# An antibody Fv against a large polyvalent protein associated domain

The target is the large polyvalent protein associated domain-containing protein from Eubacteriales, possibly just one domain of it.

Target sequence: MNIIVQANTPEQNRFVTISDFKDCMRWHGEVEFIWNDITYTITHPEGKINISEADEPETEKWCDTADEVLEYMVGKDRLRDVIT

Starting antibody, with each chain numbered sequentially: VH: EVQLQESGPSLVKPSQTLSLTCSVTGDSVERIDWSWIRKFPGNKLEYMGYILRTGGTTYHPSLKSRISITRDTSKNQYYLQLNSVTTEDTATYYCASIPGPVWGAGTTVTVSS VL: DIVLTQSPATLSVTPGDSVSLSCRASQSVLDFLHWYQQKSHESPRLLIKYASDLMSGIPSRFSGSGSGTDFTLSINSVETEDFGMYFCQQTKDDTITFGGGTKLEIK

Predicted structure:
């Protein structure tokens, strides 16, 4: 069973620290979140990390590390700057 | 605050099964990933294995033929079972979260005739 | 298994000295390297996650650096309560391993 972090308001279900996000990526947590009315998903196919806008495969990015995922652009913002 | 407490025998005879319990308070056992770690005489640590919140387990290859880690959500506990112990299994056993901000106090187990 | 080699095995210092402890991995662990302190008769305490992220409540005289295979724990101005064992741990591989430890002792 995969662990899903559902998208919520910034105040309720954000990661507390970048280290908490890294824990989630290491242990293969699946993440859905909403930022500026766009839903994003993070999954872990075959030991890699894939991030995309939901149902928009052309937006996908394949990453080997959480640090690479954190550089993904969500609109004009880096994920690193908004995920916590 | 999450707290962990190990319980079980302090003395086990060779060839027997070592069974330890980790009692979890402050959160539900199924919401966190849990591990068993032991410290041998001489200050060497061994990460024995873990159970993820999904229920999946991973064991150190040197132990996987004789180790089992399980949990019981109704008792809010998780368990270590180590079969066919020898004197080389004498150690202090800890339960801990992953990667390890929360640890139990440890329980010393001696394997001796 | 990924082997973590800690050096030196023992480090004897006077309170007030600054020290560096080394942890080297047999293959890259990226930043999945964590540092623990264990004092006599206590459980291990997590000091640093992911090579350099200082845990809440840990004094700022502790810091970590490195990535890949070479990692360092630094203690600026060692205090008497800092003496004990220090272990590194990697979680890059599914088989989690610890280093052999460095004993920090009073000179």
């Amino acid at each position: 069973m995969n662990i899903i972090v559902q998208a919520n308001t910034p105040e309720q279900n954000r990661f507390v620290t970048i280290s908490d996000f890294k824990d989630c990526m290491r242990w293969h947590g699946e993440v859905e979140f909403i930022w500026n009315d766009i839903t994003y998903t993070i999954t872990h196919p075959e030991g890699k990390i894939n991030i995309s806008e939901a149902d928009e495969p052309e937006t996908e990015k394949w990453c080997d590390t959480a640090d690479e995922v954190l550089e993904y652009m969500v609109g004009k913002d880096r994920l690193r700057d908004v995920i916590t | 605050e999450v707290q962990l407490q190990e319980s079980g025998p302090s003395l086990v005879k060779p060839s027997q099964t070592l069974s330890l319990t980790c009692s979890v308070t402050g959160d539900s056992v199924e919401r966190i990933d849990w591990s068993w770690i032991r410290k041998f005489p001489g200050n060497k640590l061994e990460y024995m294995g873990y159970i993820l919140r999904t229920g999946g387990t991973t064991y150190h290859p040197s132990l996987k033929s004789r180790i089992s880690i399980t949990r019981d959500t109704s008792k809010n506990q998780y368990y270590l079972q180590l079969n066919s112990v020898t004197t080389e299994d004498t150690a202090t056993y800890y339960c801990a979260s992953i990667p390890g901000p929360v640890w139990g106090a440890g329980t010393t187990v001696t394997v001796s005739s | 298994d990924i082997v973590l080699t800690q050096s030196p095995a023992t480090l004897s210092v006077t309170p007030g000295d600054s020290v560096s402890l080394s942890c080297r991995a047999s293959q890259s662990v990226l930043d999945f390297l964590h540092w623990y302190q264990q004092k006599s008769h206590e459980s291990p305490r997590l000091l640093i996650k992911y090579a350099s992220d200082l845990m809440s409540g840990i004094p700022s005289r502790f810091s970590g650096s490195g990535s890949g295979t070479d990692f360092t724990l630094s203690i600026n101005s060692v205090e008497t309560e800092d003496f004990g064992m220090y272990f590194c741990q990697q979680t890059k591989d599914d088989t989690i391993t610890f280093g052999g430890g460095t004993k920090l002792e009073i000179k």

All structures and binding effects described here are model predictions and should not be taken for experimental results.

## The contacts around Asp23 and Trp27

In the first step, the binder with heavy Thr54Ser + light Lys49Arg + light Asp94Tyr should bind far less avidly than its parent, the starting design. In the parent, light Lys49 in the framework forms a salt bridge with target Asp23, and light Asp94 in CDR-L3 forms one with target Arg26. Heavy Thr54 in CDR-H2 has no lasting contact. Arginine keeps the charge of lysine in a different shape, whereas tyrosine removes the countercharge for Arg26. That loss is a plausible cause, but the variant has no reliable pose in which to check it. The parent is kept.

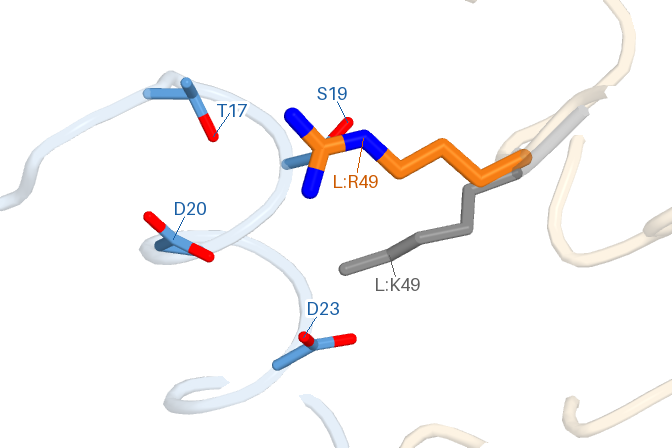
Light Lys49Arg is overlaid on the parent's pose near target Ser19, Asp20 and Asp23, with the old side chain gray, the new one orange and target residues blue. Each close-up shows one of several predicted models, with close polar atoms joined by dashes; the description keeps to bonds found in a majority of the models.

If heavy Pro99Asn + light Tyr50Trp is engineered into this binder, the target is predicted to find it a much looser partner. Heavy Pro99 in CDR-H3 rests against target Asp23. Light Tyr50 in CDR-L2 lies along a target helix at Ser19, Lys22 and Asp23, and hydrogen-bonds to both the side chain and the backbone of Asp23. Tryptophan is larger and lacks the hydroxyl, while asparagine gives up the rigidity of proline. Either could unsettle the site, and the model cannot place the variant with confidence. Neither mutation is retained.

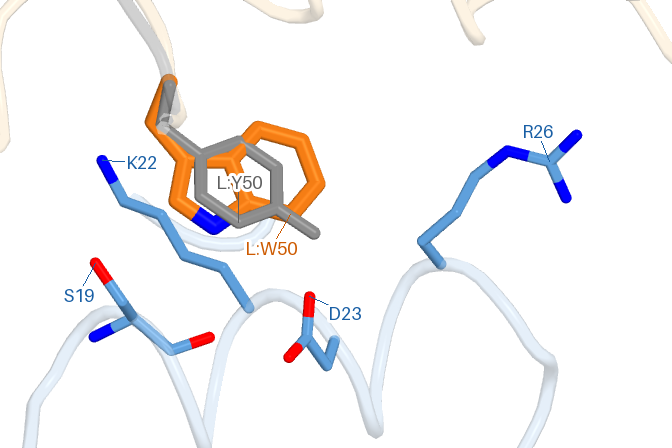
Light Tyr50Trp is overlaid on the parent's pose beside target Ser19, Lys22, Asp23 and Arg26.

For this binder, heavy Leu52Phe is predicted to hinder binding severely. The leucine, in CDR-H2, packs against target Trp27, as do heavy Tyr50, heavy Ile98, light Thr91 and light Ile96. With phenylalanine, no dependable pose emerges. Both side chains are hydrophobic, so this lone mutation suggests a problem of shape: a broad, rigid ring may not fit among the residues surrounding the indole. The leucine stays.

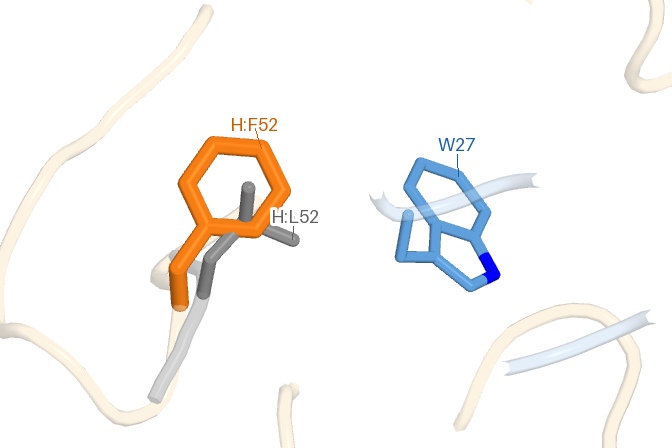
Heavy Leu52Phe is overlaid on the parent's pose next to target Trp27.

Here is the takeaway for light Leu30Ile + Tyr50Ser + Asp53Pro: predicted binding deteriorates sharply. In the parent, light Leu30 in CDR-L1 only grazes target Thr65, but light Tyr50 covers the helix and light Asp53 hydrogen-bonds to target Ser19. Serine keeps a hydroxyl without the reach or surface of tyrosine, and the proline side chain cannot form hydrogen bonds. CDR-L2 probably loses much of its hold, although the variant's pose is too uncertain to show this. The parent stands.

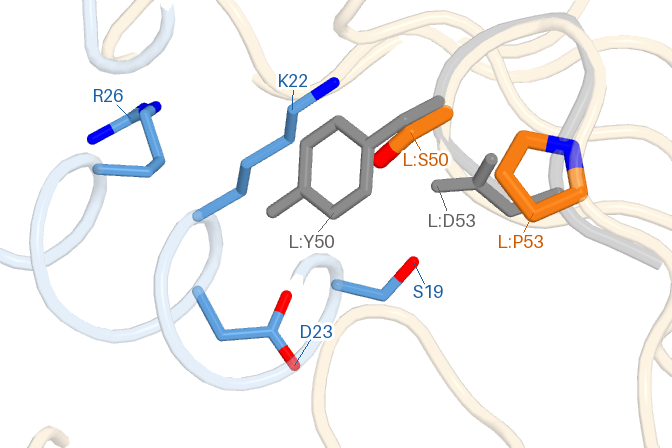
Light Tyr50Ser and Asp53Pro are overlaid on the parent's pose beside target Ser19, Lys22, Asp23 and Arg26.

## The edges of the interface

What happens to predicted binding with heavy Arg53Trp + light Asp53Asn is that it stays about level. Heavy Arg53 in CDR-H2 has no persistent contact, and the tryptophan that replaces it reaches target Ile4. Light Asn53 still touches target Ser19 but lacks the aspartate's hydrogen bond, and the pose shifts. The new hydrophobic contact may offset the lost polar one, or both may matter little. The mutations are not carried forward.

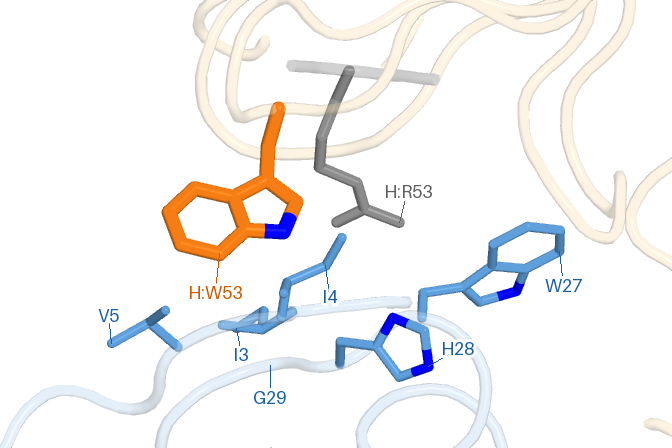
Heavy Arg53Trp is shown with target Ile3, Ile4, Val5, Trp27 and His28.

The binder with heavy Arg31Asn should bind the target more avidly than the parent. Neither arginine nor asparagine at this CDR-H1 position makes a sustained contact, and elsewhere the salt bridge between light Asp31 and target Lys22 disappears. The contacts therefore do not explain the gain, which may come indirectly from a change in charge or loop conformation. This variant becomes the parent.

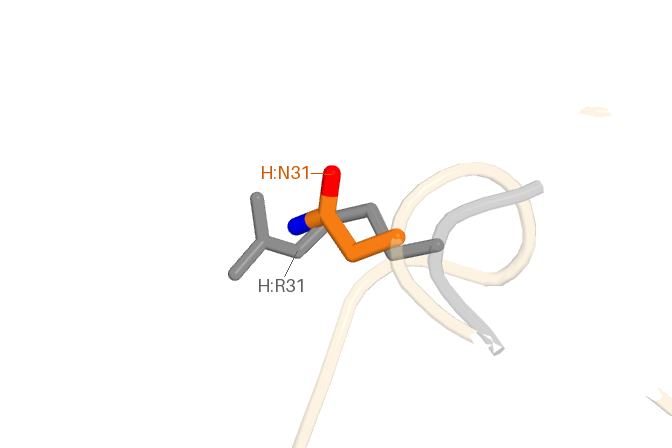
Heavy Arg31Asn is shown, with no target residue close enough to be drawn.

## The helix face from Lys22 to Trp27

If light Leu30Gln + Tyr50Glu + Ile96Tyr is engineered into the new parent, the target is expected to find it a far looser partner. In that parent, light Leu30 packs against target Thr65, light Tyr50 packs and hydrogen-bonds at target Lys22 and Asp23, and light Ile96 in CDR-L3 touches target Trp27. Glutamate would bring a negative charge next to Asp23, tyrosine could crowd Trp27, and glutamine makes a nonpolar contact polar. No credible pose is found, and the three effects cannot be separated. All are discarded.

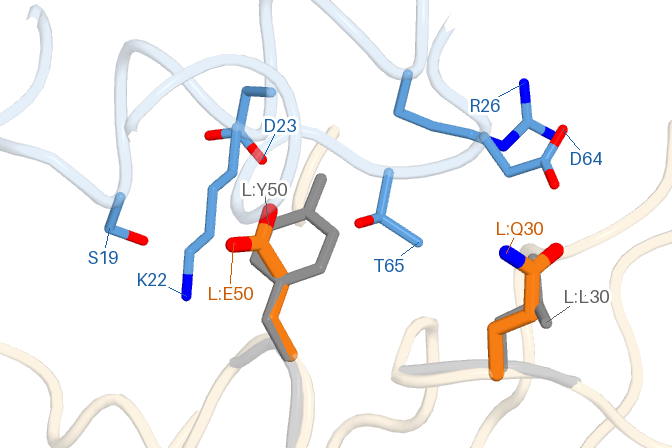
Light Tyr50Glu and Leu30Gln are overlaid on the parent's pose near target Lys22, Asp23, Arg26 and Thr65.

For this binder, heavy Tyr50Asn + heavy Ile98Trp + light Asp94Asn is predicted to hinder binding greatly. Heavy Tyr50 in CDR-H2 and heavy Ile98 in CDR-H3 both line the site for target Trp27. One becomes small and polar, and the other much bulkier. Asparagine at light 94 keeps the aspartate's size but not the charge that pairs with target Arg26. Any of these changes could explain why the variant has no well-defined pose, and the parent remains.

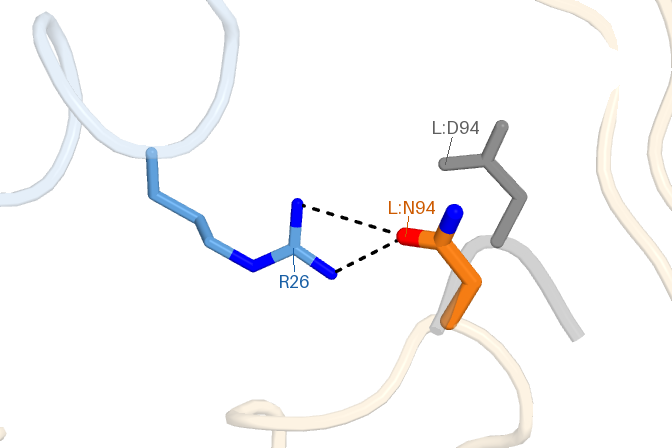
Light Asp94Asn is shown with target Arg26.

Here is the takeaway for heavy Thr54Ser + Ile98Pro + Pro99Thr: computed binding deteriorates. Heavy position 54 stays out of contact, and heavy Pro98 still meets target Trp27. Heavy Thr99 hydrogen-bonds to Trp27, whereas the proline it replaces leans on target Asp23. Elsewhere, light Asp94 loses its salt bridge with target Arg26. Moving the proline along CDR-H3 may reshape the loop and disturb that pairing, at a cost the new hydrogen bond does not repay. The set is dropped.

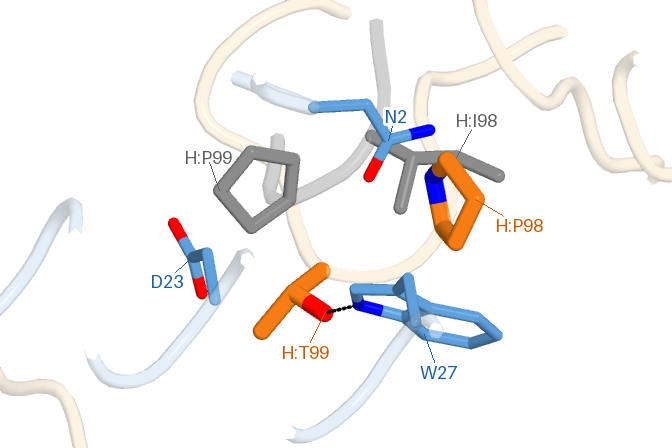
Heavy Pro99Thr and Ile98Pro are shown with target Asn2, Asp23 and Trp27.

What happens to predicted binding with light Phe32Gln + Ser52Asn is that it goes up. In CDR-L1, light Phe32 packs against target Arg26, and glutamine replaces this with a hydrogen bond, a natural role for an amide beside a guanidinium group. Light position 52 in CDR-L2 has no regular contact before or after. Nearby, light Asp31 recovers its salt bridge with target Lys22, while light Asp53 exchanges a salt bridge with Lys22 for a hydrogen bond to target Ser19. This rearranged polar network may underlie the gain, though neither mutation is tested alone. Both enter the parent.

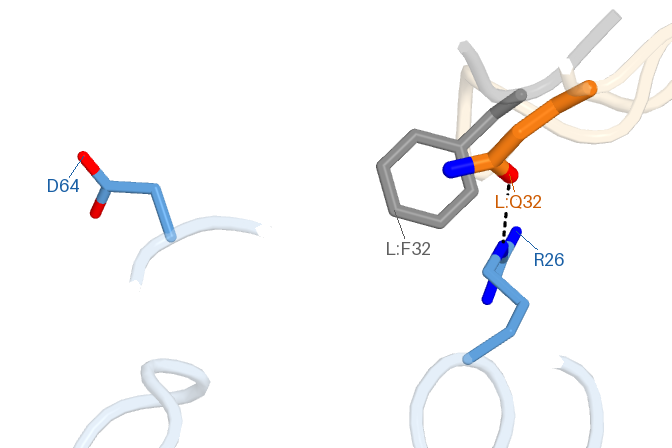
Light Phe32Gln is shown with target Arg26 and Asp64.

The binder with heavy Arg53Pro + heavy Pro99Leu + light Tyr50Leu should bind much less avidly than this parent. Heavy Pro53 packs against target Met1, which the arginine only brushes, and heavy Leu99 keeps the contact with target Asp23 while reaching Met1 and Ile3. Light Leu50 still touches target Ser19 and Lys22 but loses the tyrosine's packing and hydrogen bonds at Asp23. Light Lys49 gains a contact with Ser19, and heavy Leu52 leaves target Trp27. Extra nonpolar contact at the target's N-terminus seems a poor exchange for the hydrogen bonds to Asp23. The parent is unchanged.

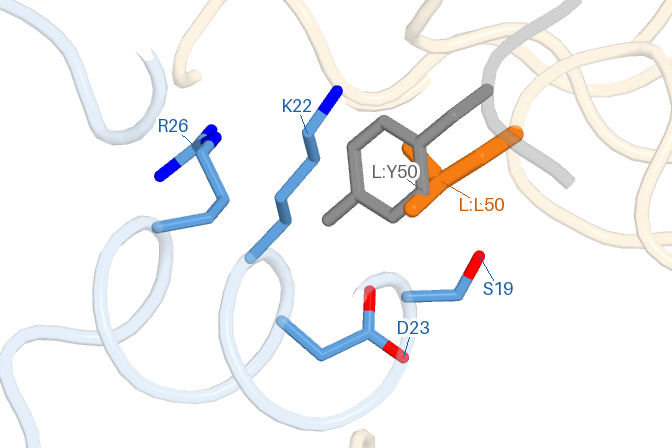
Light Tyr50Leu is shown with target Ser19, Lys22, Asp23 and Arg26.

If light Ile96Arg is engineered into this binder, the target is predicted to find it a much looser partner. The isoleucine offers a compact nonpolar surface to target Trp27, and without it no trustworthy pose is obtained. Arginine can stack on an indole, but here it probably forces a long, charged side chain into a tight site close to target Arg26. As the only mutation, it bears the whole loss, and the isoleucine is kept.

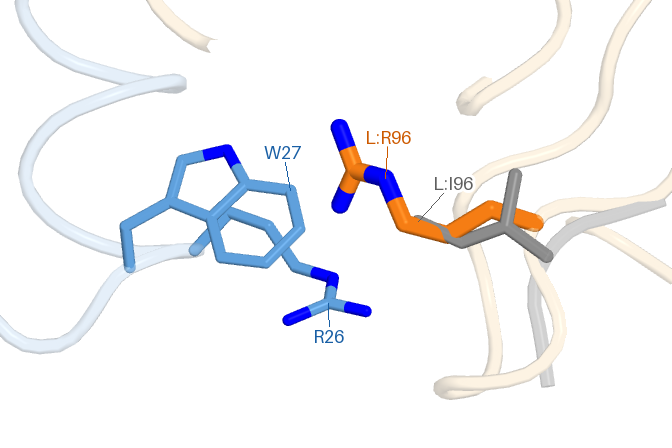
Light Ile96Arg is overlaid on the parent's pose beside target Arg26 and Trp27.

For this binder, heavy Pro99Thr + light Gln32Tyr + light Lys92Tyr is predicted to help binding. Heavy Thr99 packs against target Asp23 as the proline does. Light Tyr32 trades the glutamine's hydrogen bond for packing against target Arg26, and light position 92 in CDR-L3 only skims Arg26 as either lysine or tyrosine. The contacts of heavy Leu52 with target Trp27 and light Asp53 with target Ser19 lapse.

A ring that also carries a polar group may suit Arg26, and removing the lysine may ease repulsion, but the individual contributions are unknown. Since Thr99 also appears in an earlier, unfavorable combination, its companions seem to matter. All three mutations pass into the parent.

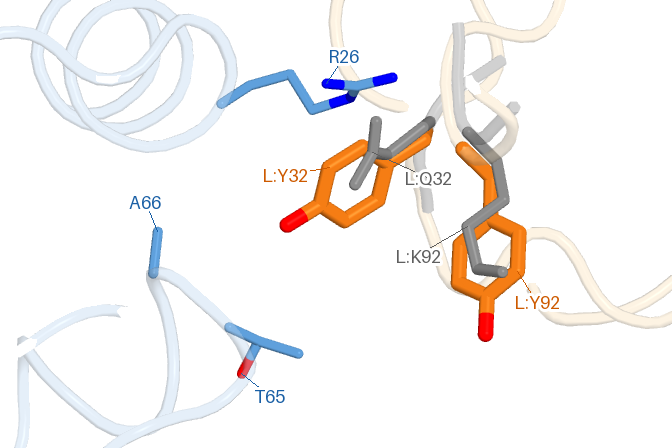
Light Gln32Tyr and Lys92Tyr are shown with target Arg26, Thr65 and Ala66.

## The rim near the target's N-terminus and Asp67

Here is the takeaway for heavy Arg53Ile + light Asp31Asn: predicted binding deteriorates. Heavy Arg53 lightly touches target Asn2, Ile3 and Trp27, while the isoleucine packs against target His28. Light Asp31 pairs with target Lys22 but sits close to the like charge of target Asp67. Asparagine gives up the salt bridge, hydrogen-bonds to Asp67 and packs against target Thr65, which light Leu30 now also contacts.

Meanwhile, heavy Thr99 switches from packing to hydrogen bonding at target Asp23 and gains contact with Trp27, and light Tyr50 loses its packing on target Ser19 and Asp23. Relieving the repulsion may thus come at the price of a poorer fit along the helix. The parent is retained.

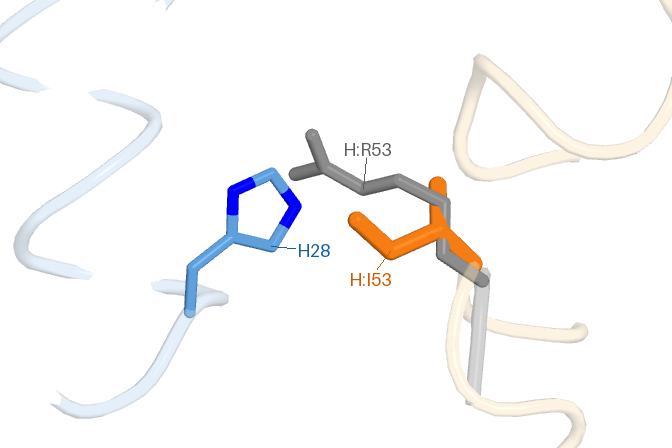
Heavy Arg53Ile is shown with target His28, with the parent overlaid on the variant's pose.

What happens to computed binding with heavy Ile32Gly + heavy Arg53Lys + light Val29Ile is that it stays roughly where it is. Heavy position 32 in CDR-H1 and light position 29 in CDR-L1 have no stable contact with either side chain. Heavy Lys53 preserves the arginine's charge and loses only its glancing contacts, which appear to contribute little. None of the mutations is adopted.

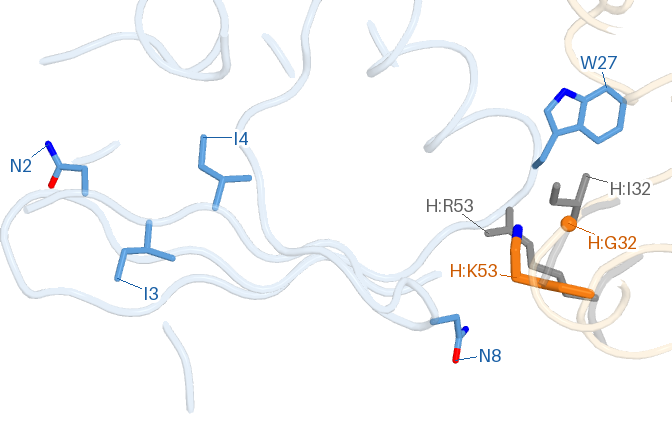
Heavy Arg53Lys and Ile32Gly are shown with target Asn2, Ile3, Ile4, Asn8 and Trp27.

The binder with heavy Ile32Thr + heavy Arg53Tyr + light Asp93Gln should bind about as avidly as the parent. Heavy position 32 remains away from the target. Heavy Tyr53 packs against target Met1 and Asn2, where the arginine makes at most faint contact, and heavy Thr99 also reaches Met1, with no evident benefit. Light Gln93 in CDR-L3 preserves the aspartate's hydrogen bond to target Arg26. That bond comes from the binder's backbone, which probably explains why the side chain can change. The parent stays.

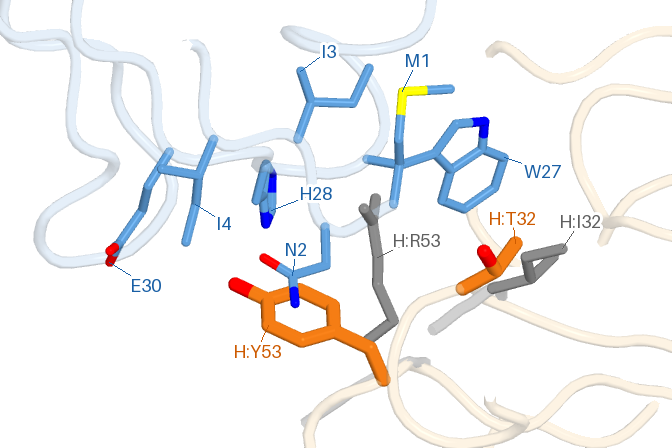
Heavy Arg53Tyr and Ile32Thr are shown with target Met1, Asn2, Ile3, Trp27 and His28.

## The complex as a whole

The best design carries heavy Arg31Asn + Pro99Thr and light Phe32Tyr + Ser52Asn + Lys92Tyr relative to the start. It is predicted to bind far better than the starting antibody, although its modelled interface is only moderately certain.

Final sequences: VH: EVQLQESGPSLVKPSQTLSLTCSVTGDSVENIDWSWIRKFPGNKLEYMGYILRTGGTTYHPSLKSRISITRDTSKNQYYLQLNSVTTEDTATYYCASITGPVWGAGTTVTVSS VL: DIVLTQSPATLSVTPGDSVSLSCRASQSVLDYLHWYQQKSHESPRLLIKYANDLMSGIPSRFSGSGSGTDFTLSINSVETEDFGMYFCQQTYDDTITFGGGTKLEIK

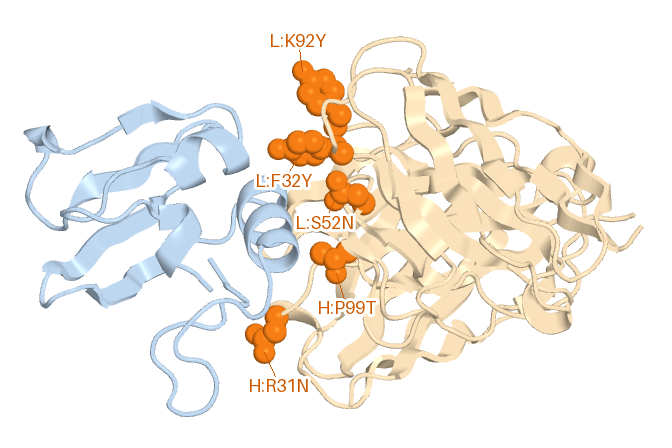
The whole final complex is shown with the target pale blue, the binder pale orange and the side chains that differ from the start as orange spheres.

## What the target asks of a binder

The predictions favor a close fit to the helix face bearing target Ser19, Lys22, Asp23, Arg26 and Trp27. Around Trp27, they favor heavy Tyr50 and compact aliphatic residues at heavy 98, light 96 and heavy 52, although the last loses its direct contact in the best design. At Asp23, they favor light Tyr50 for both packing and hydrogen bonding, light Lys49 as a countercharge, and a small neighbor such as heavy Thr99. Every variant replacing light Tyr50 fares far worse, though always with other mutations present.

Target Arg26 is best served in these models by the charge of light Asp94, the ring of light Tyr32 and backbone hydrogen bonds from light 91 and 93. Light Asp31 and Asp53 supply polar partners for target Lys22 and Ser19. The best design also has neutral residues in place of heavy Arg31 and light Lys92, though only the former is tested alone.

The predictions argue against added bulk or charge beside Trp27, against removing the acid that faces Arg26, and against gaining contacts at the target's N-terminus at the expense of the hold on Asp23.